Single-residue edits to a minibinder against a Nocardia recombinase

The target is a resolvase/invertase-type recombinase catalytic domain-containing protein from Nocardia.

Target sequence: MAEIALGYIRLDQSGSDHAGEERAIRALAERRGYREPEVLVVDRDALMPTLLLVQTIRRVGASVVIAPTREHIWTARRGLTEEVTVIVVAPEQVWERGHRWAPFGSSESGVGS

Starting binder sequence: SKKKKKKELIKGAKIMKKIFEKDMDKAIKLFLELLKKLGFDKYLPPGESEDQLKALLEEFIEEYANMSEEEEEQ

Folding the sequences together gives this model.
């Protein structure tokens, strides 16, 4: 029925507005009809945040990850879209599960040049 | 210690960044060895595919290989 979303916030990308980011994630989830999401908040000094995120996705059975901005997920984006759809709130963008990113280490400008 | 582990992750990421273009299989092997050494292998689900390991390695390199000296000391 309703898909399971996981909120994701890296405190090293948040500044001081963690509560506002969490509210925005929950509002987006409600607008899109997701179940009330668990929100994973990763401490500024955590090591290997992408591994923790992937573990949590599988633990909760999430099919969607929602983050406040691209900066929270950018280093994890390739591993994430192997497993889930990724949504950022501001500006709102969606990368579906299976999204094809530019190859690692290659130019992002290869499209249509 | 966490600071010591961070330095090992950064050092490993820089090495793997230099290798992966020539020999991805070797870079993945070194990545897995580093994770086991530092106790992070417990976060990997069983049966992780080669594509998923490649993605995780690339993300690891992106996360750690370009850290500045200031970030290393935090």
């Amino acid at each position: 029925m309703a898909e399971i979303a996981l909120g994701y916030i890296r405190l090293d990308q948040s500044g001081s507005d963690h509560a506002g980011e969490e509210r925005a994630i929950r509002a987006l989830a409600e607008r899109r009809g997701y179940r009330e999401p668990e929100v994973l908040v990763v401490d500024r000094d955590a090591l290997m945040p992408t591994l923790l995120l992937v573990q949590t996705i599988r633990r909760v059975g999430a099919s969607v990850v929602i983050a406040p901005t691209r900066e929270h997920i950018w280093t994890a984006r390739r591993g994430l879209t192997e497993e889930v759809t990724v949504i950022v709130v501001a500006p709102e963008q969606v990368w579906e599960r299976g999204h094809r990113w530019a190859p690692f280490g290659s130019s992002e400008s290869g499209v249509g040049s | 210690s966490k600071k010591k582990k961070k330095k090992e992750l950064i050092k490993g990421a820089k090495i793997m960044k230099k290798i992966f273009e020539k020999d991805m299989d070797k870079a993945i092997k070194l990545f897995l060895e580093l994770l086991k050494k530092l106790g992070f292998d417990k976060y990997l689900p069983p049966g992780e595919s080669e594509d998923q390991l490649k993605a995780l390695l690339e993300e690891f390199i992106e996360e750690y290989a370009n850290m500045s000296e200031e970030e290393e000391e935090q």

All structures and effects on binding described here are computed, and none is measured.

The first variant changes binder Asp51 to Lys in helix 3, where the aspartate has no stable contact with the target. The edit is predicted to be neutral, so the starting design remains the baseline. Lys51 forms a salt bridge with target Glu82, but an exposed ion pair may gain little over contact with water.

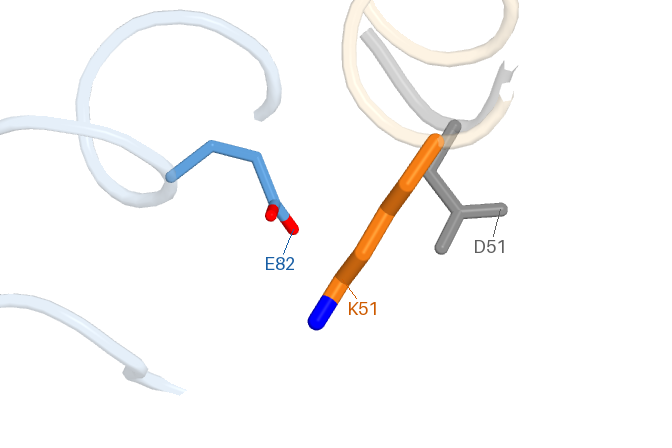
Asp51 to Lys near target Glu82, with the old side chain in gray, the new one in orange and target residues in blue. Dashes in these pictures mark polar contacts in a single prediction; the text counts only contacts that most of the models share.

Binder Gln52, which only grazes target Val54, Gly79, Glu82 and Glu83 from helix 3, is changed to His. Computed binding stays about level, and the edit is dropped. His52 rests against Gly79, Glu82 and Glu83 and hydrogen-bonds to Glu83 and the Gly79 backbone. These bonds may only repay the cost of shedding water, and binder Glu62 also loses its salt bridge with target Arg77.

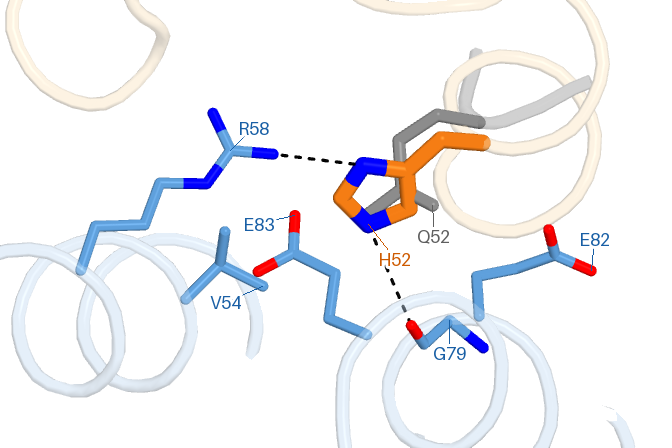
Gln52 to His, with target Val54, Gly79, Glu82 and Glu83.

The edit Phe40 to Ile alters a binder loop residue that lies against target Leu47 and Met48. Predicted affinity falls, so Phe40 stays. Isoleucine reaches only Met48, and binder Lys2 and Lys6 also lose Leu47, although Lys5 gains it. The larger ring probably covers this hydrophobic patch better.

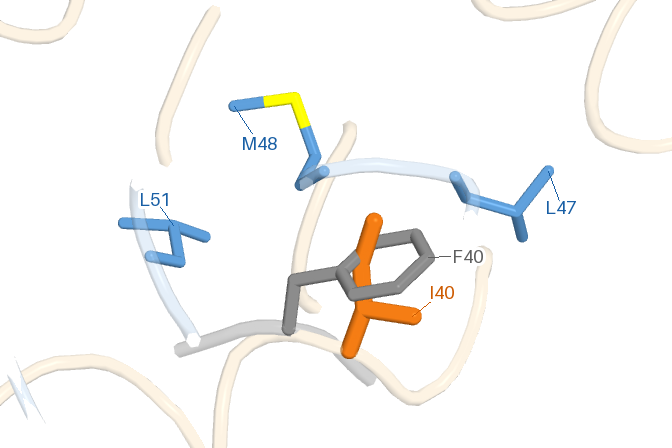
Phe40 to Ile, with target Leu47, Met48 and Leu51.

In helix 2, binder Leu35 touches target Leu51 and is changed to Phe. This variant underperforms in silico by a wide margin and is discarded. Its placement on the target is too uncertain for contacts to explain the loss, though a rigid aromatic ring may fit the site less well than leucine.

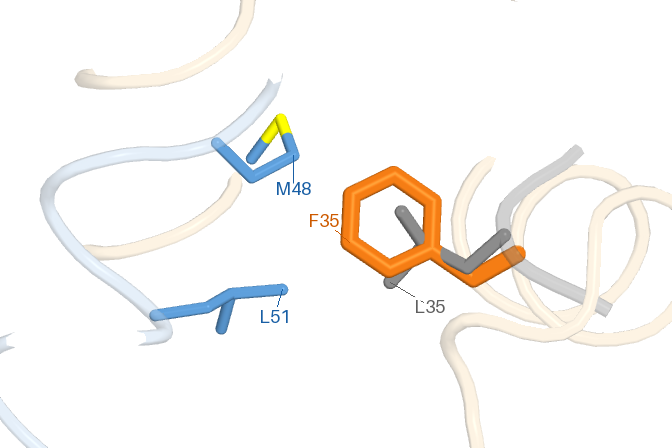
Leu35 to Phe, with target Met48 and Leu51.

Binder Gln52 to Met returns to the side chain that skims target Val54, Gly79, Glu82 and Glu83. Predicted affinity rises sharply, and the variant becomes the baseline. Met52 settles against those same residues. A flexible nonpolar chain plausibly suits the surface formed by valine, glycine and the carbon portions of the glutamates better than a polar amide does.

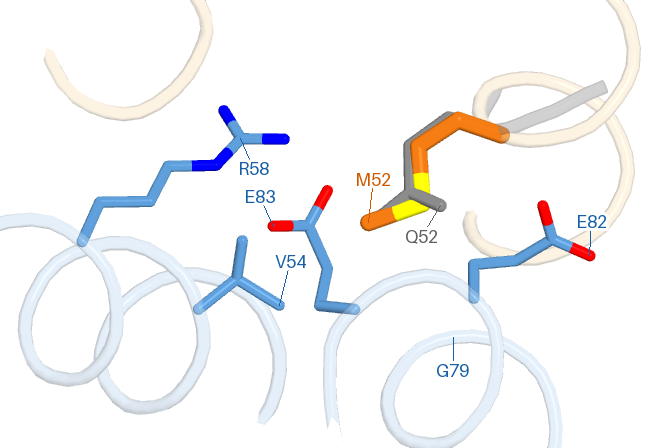
Gln52 to Met, with target Val54, Gly79, Glu82 and Glu83.

Binder Glu48, a loop residue that forms a salt bridge with target Arg58 and lies near the like-charged Glu83, is changed to Gly. Computed binding goes down, and Glu48 is retained. Glycine makes no lasting contact, and binder Met52 loses target Val54 while binder Pro45 moves against Val54 and Arg58. The missing salt bridge and a looser loop are both plausible causes.

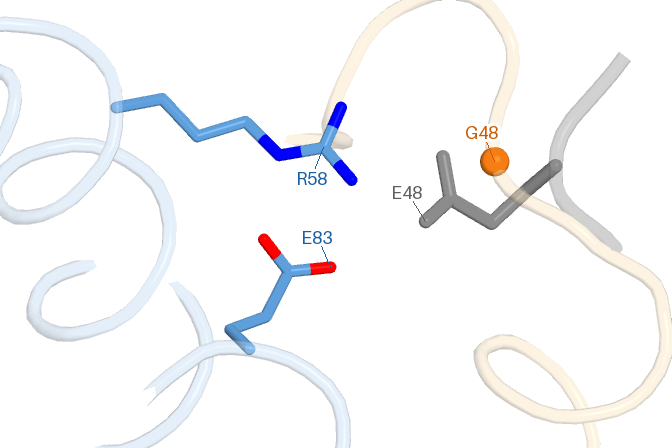
Glu48 to Gly, with target Arg58 and Glu83.

The next variant changes binder Met52 to Tyr, replacing the side chain seated on target Val54, Gly79, Glu82 and Glu83. The edit is predicted to be deleterious and is not kept. Tyr52 hydrogen-bonds to Glu83 but misses Val54, and binder Leu56 loses target Leu51. As with histidine, a polar bond appears to be a poor substitute for nonpolar contact with Val54.

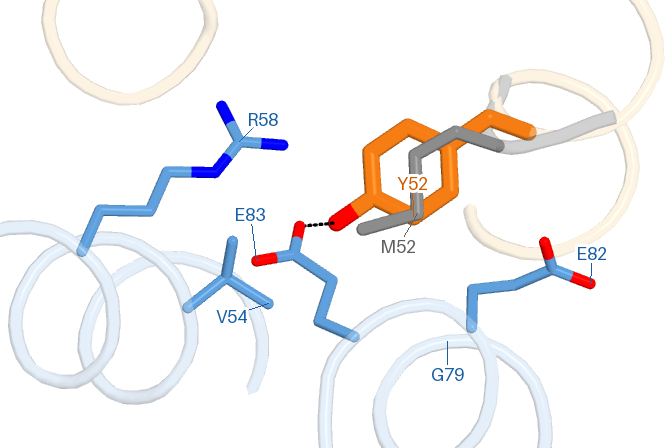
Met52 to Tyr, with target Val54, Gly79, Glu82 and Glu83.

Binder Pro45, in the loop, makes only marginal contact with target Arg58 in the baseline and is changed to Lys. The variant outperforms the baseline in silico and replaces it. Lys45 lies along Arg58 even though both are positive, so charge does not explain the gain. Fuller side-chain contact or release of proline's backbone constraint may be responsible.

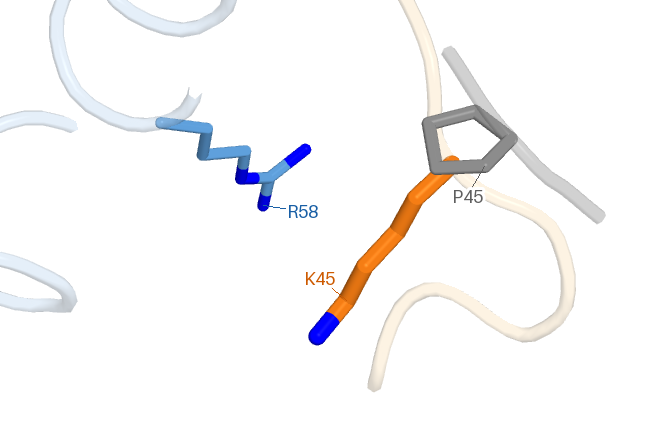
Pro45 to Lys, with target Arg58.

In helix 1, binder Glu21 has no persistent target contact and is changed to Ser. Predicted affinity is essentially unchanged, and the baseline stands. Ser21 is equally detached, consistent with a position outside the interface.

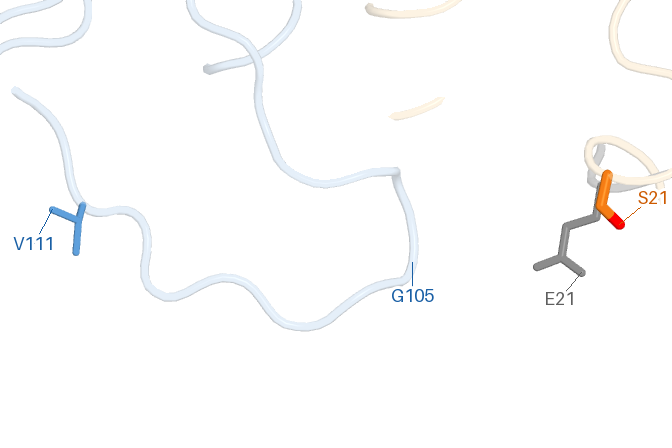
Glu21 to Ser, with target Gly105 and Val111.

Binder Glu59 to Asp shortens a helix 3 side chain that contacts target Thr75, Ala76 and Arg78 and hydrogen-bonds to the backbone of Arg78 and Gly79. The edit is predicted to be beneficial and joins Met52 and Lys45 in the baseline. Asp59 preserves those interactions and adds a salt bridge with Arg78. Binder Glu62 also pairs with Arg78, while binder Phe31 loses target Met48. The shorter acid probably lets the arginine approach the binder's carboxylates without disturbing the backbone hydrogen bonds.

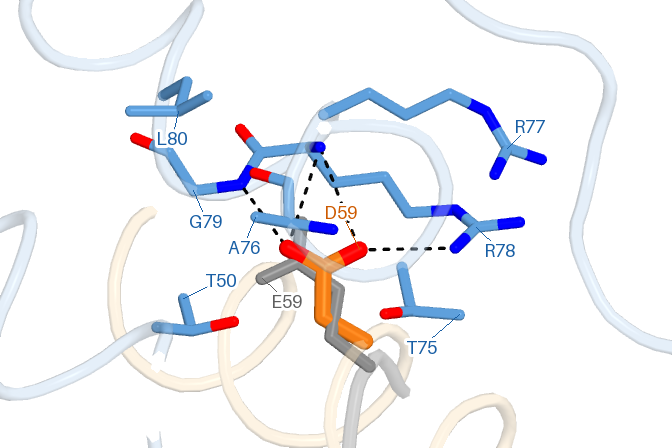
Glu59 to Asp, with target Thr75, Ala76, Arg78 and Gly79.

Binder Lys45, resting against the like-charged target Arg58, is changed to Ser. Computed binding holds steady, and Lys45 remains. Ser45 hydrogen-bonds to Arg58, which may compensate for the contact that the longer chain provides.

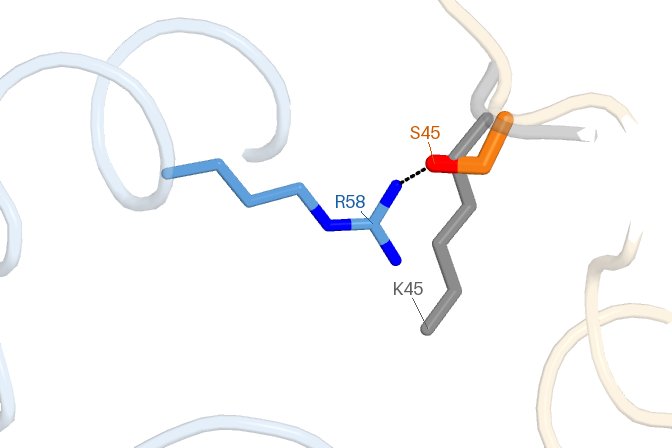
Lys45 to Ser, with target Arg58.

Another variant changes binder Lys45 to Gln at the same contact with target Arg58. It performs on a par with the baseline in silico and is not adopted. Gln45 keeps the contact without the positive charge, suggesting that repulsion costs little here. Since lysine, serine and glutamine fare alike, the earlier gain may come mainly from replacing proline.

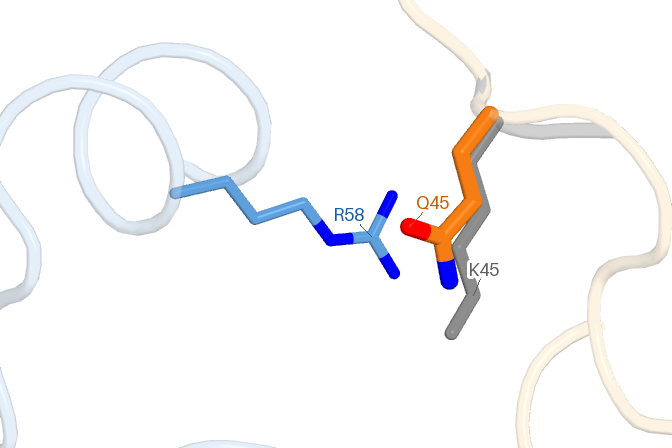
Lys45 to Gln, with target Arg58.

Binder Asp51 to Lys recurs on the current baseline, in which the aspartate sits near the negative charge of target Glu82. The edit is again predicted to be neutral and is left out. Lys51 turns a like-charge pairing into a salt bridge, so charge at this site seems to matter little.

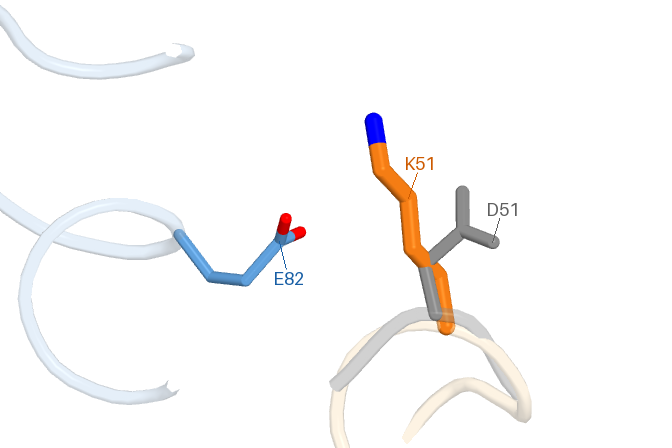
Asp51 to Lys, with target Glu82.

In helix 3, binder Glu58 contacts target Phe104 and forms a salt bridge with Arg78, and the edit changes it to Leu. Predicted affinity hardly moves, so Glu58 stays. Leu58 touches both residues without the ion pair. Either the salt bridge contributes little, or nonpolar contact offsets its loss.

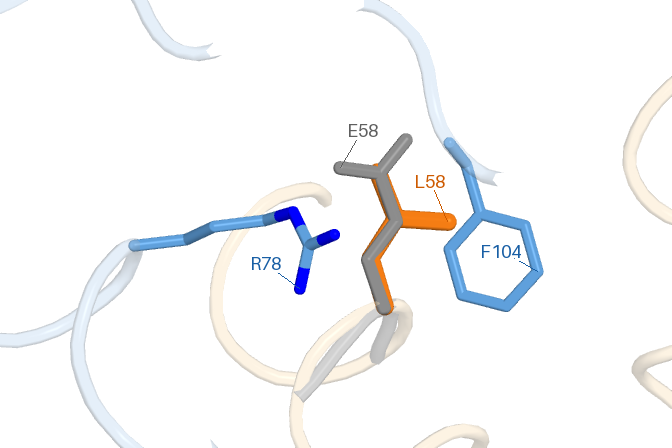
Glu58 to Leu, with target Arg78 and Phe104.

Binder Leu35 to Trp revisits the helix 2 contact with target Leu51. Computed binding goes down, and leucine is kept. Trp35 reaches target Met48 as well as Leu51, and binder Lys5 and Phe40 gain contacts while Lys2 lies less closely against target Asp45. These mostly added contacts do not explain the decline. Both aromatic replacements fare poorly, the larger one less severely, so shape may matter more than volume alone.

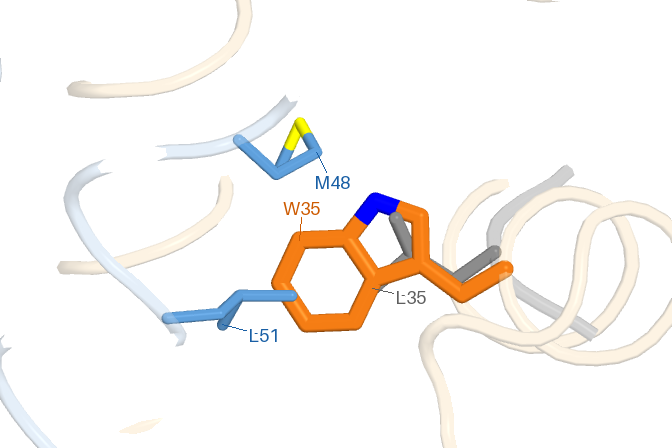
Leu35 to Trp, with target Met48 and Leu51.

Binder Tyr64, in helix 3, leans on target Met48 and hydrogen-bonds to its backbone. Changing it to Trp is predicted to be neutral, and the baseline is unaltered. Trp64 gives up both interactions and meets target Leu47, as does binder Lys5. The new hydrophobic contact may balance what is lost.

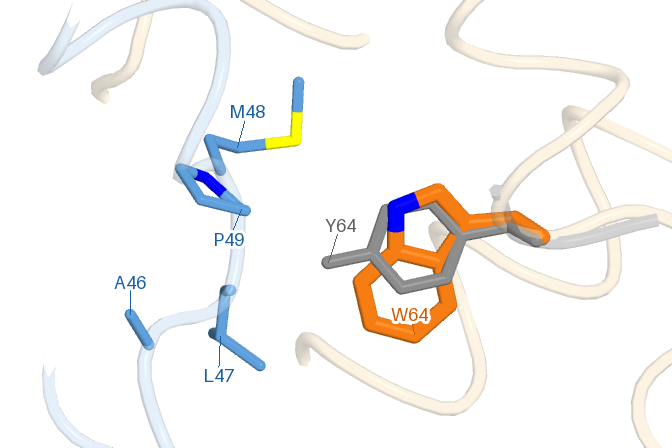
Tyr64 to Trp, with target Ala46, Leu47, Met48 and Pro49.

Binder Met52 to Phe places a ring where methionine contacts target Val54, Gly79, Glu82 and Glu83. The variant roughly matches the baseline in silico, and Met52 is retained. Phe52 keeps all of those contacts, including the one with Val54 that tyrosine loses. This points to tyrosine's hydroxyl, more than its ring, as the likely liability.

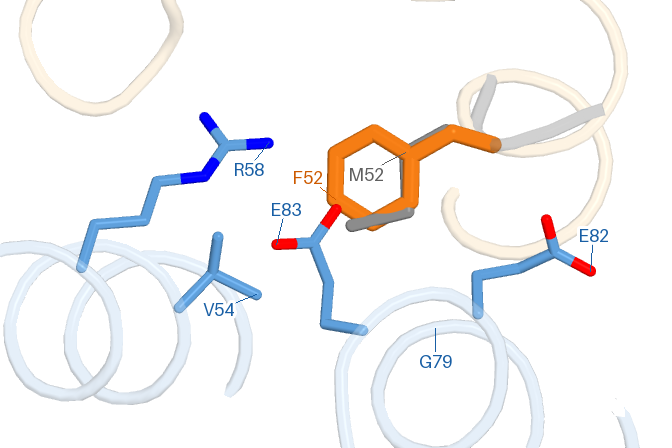
Met52 to Phe, with target Val54, Gly79, Glu82 and Glu83.

Binder Tyr43, a loop residue lying across target Leu51, Leu52 and Gln55, is changed to Arg. Computed binding is about the same, and the edit is not carried forward. Arg43 maintains those contacts and hydrogen-bonds to the backbone of target Leu47 and Met48, while binder Phe31 regains Met48. The cost of ordering and desolvating a long charged chain may cancel these additions.

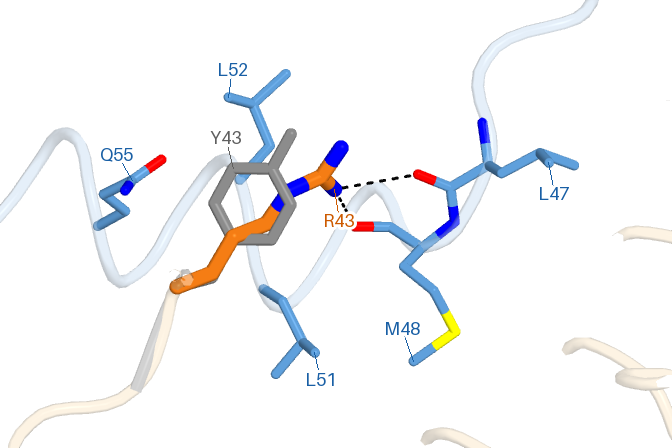
Tyr43 to Arg, with target Leu47, Met48, Leu51, Leu52 and Gln55.

The best design overall carries Gln52 to Met, Pro45 to Lys and Glu59 to Asp. It far outperforms the starting design in silico, and its interface is modelled with confidence.

Final binder sequence: SKKKKKKELIKGAKIMKKIFEKDMDKAIKLFLELLKKLGFDKYLKPGESEDMLKALLEDFIEEYANMSEEEEEQ

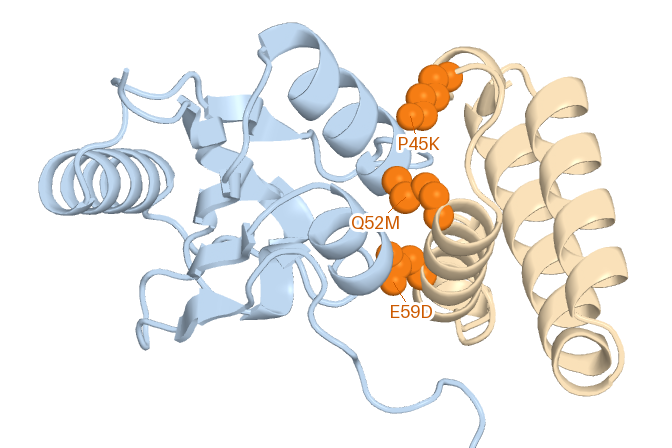
The whole final complex, with the target in pale blue, the binder in pale orange and the side chains that differ from the start as orange spheres.

Against this target, the predictions favor a nonpolar side chain, Met or Phe, at binder position 52, reaching target Val54 as well as Gly79, Glu82 and Glu83. They favor a short acid at binder position 59, bonded to the backbone of target Arg78 and Gly79 and sharing the Arg78 side chain with binder Glu62. Beside target Arg58, they favor Glu over Gly at binder position 48, and Lys, Ser or Gln over Pro at position 45. The hydrophobic stretch of target Leu47, Met48 and Leu51 is best served, among the residues tried, by binder Leu35 and Phe40. Binder Leu9, Leu56 and Phe60 also cover that stretch, and Phe20 and Ile61 meet target Phe104, but no variant tests them.

The predictions disfavor aromatic rings at binder position 35, the smaller Ile at 40, and the polar groups of Gln, His or Tyr at 52. Binder positions 21, 43, 51, 58 and 64 tolerate the edits tried without predicted gain, and an added hydrogen bond or salt bridge is often not enough to raise computed binding.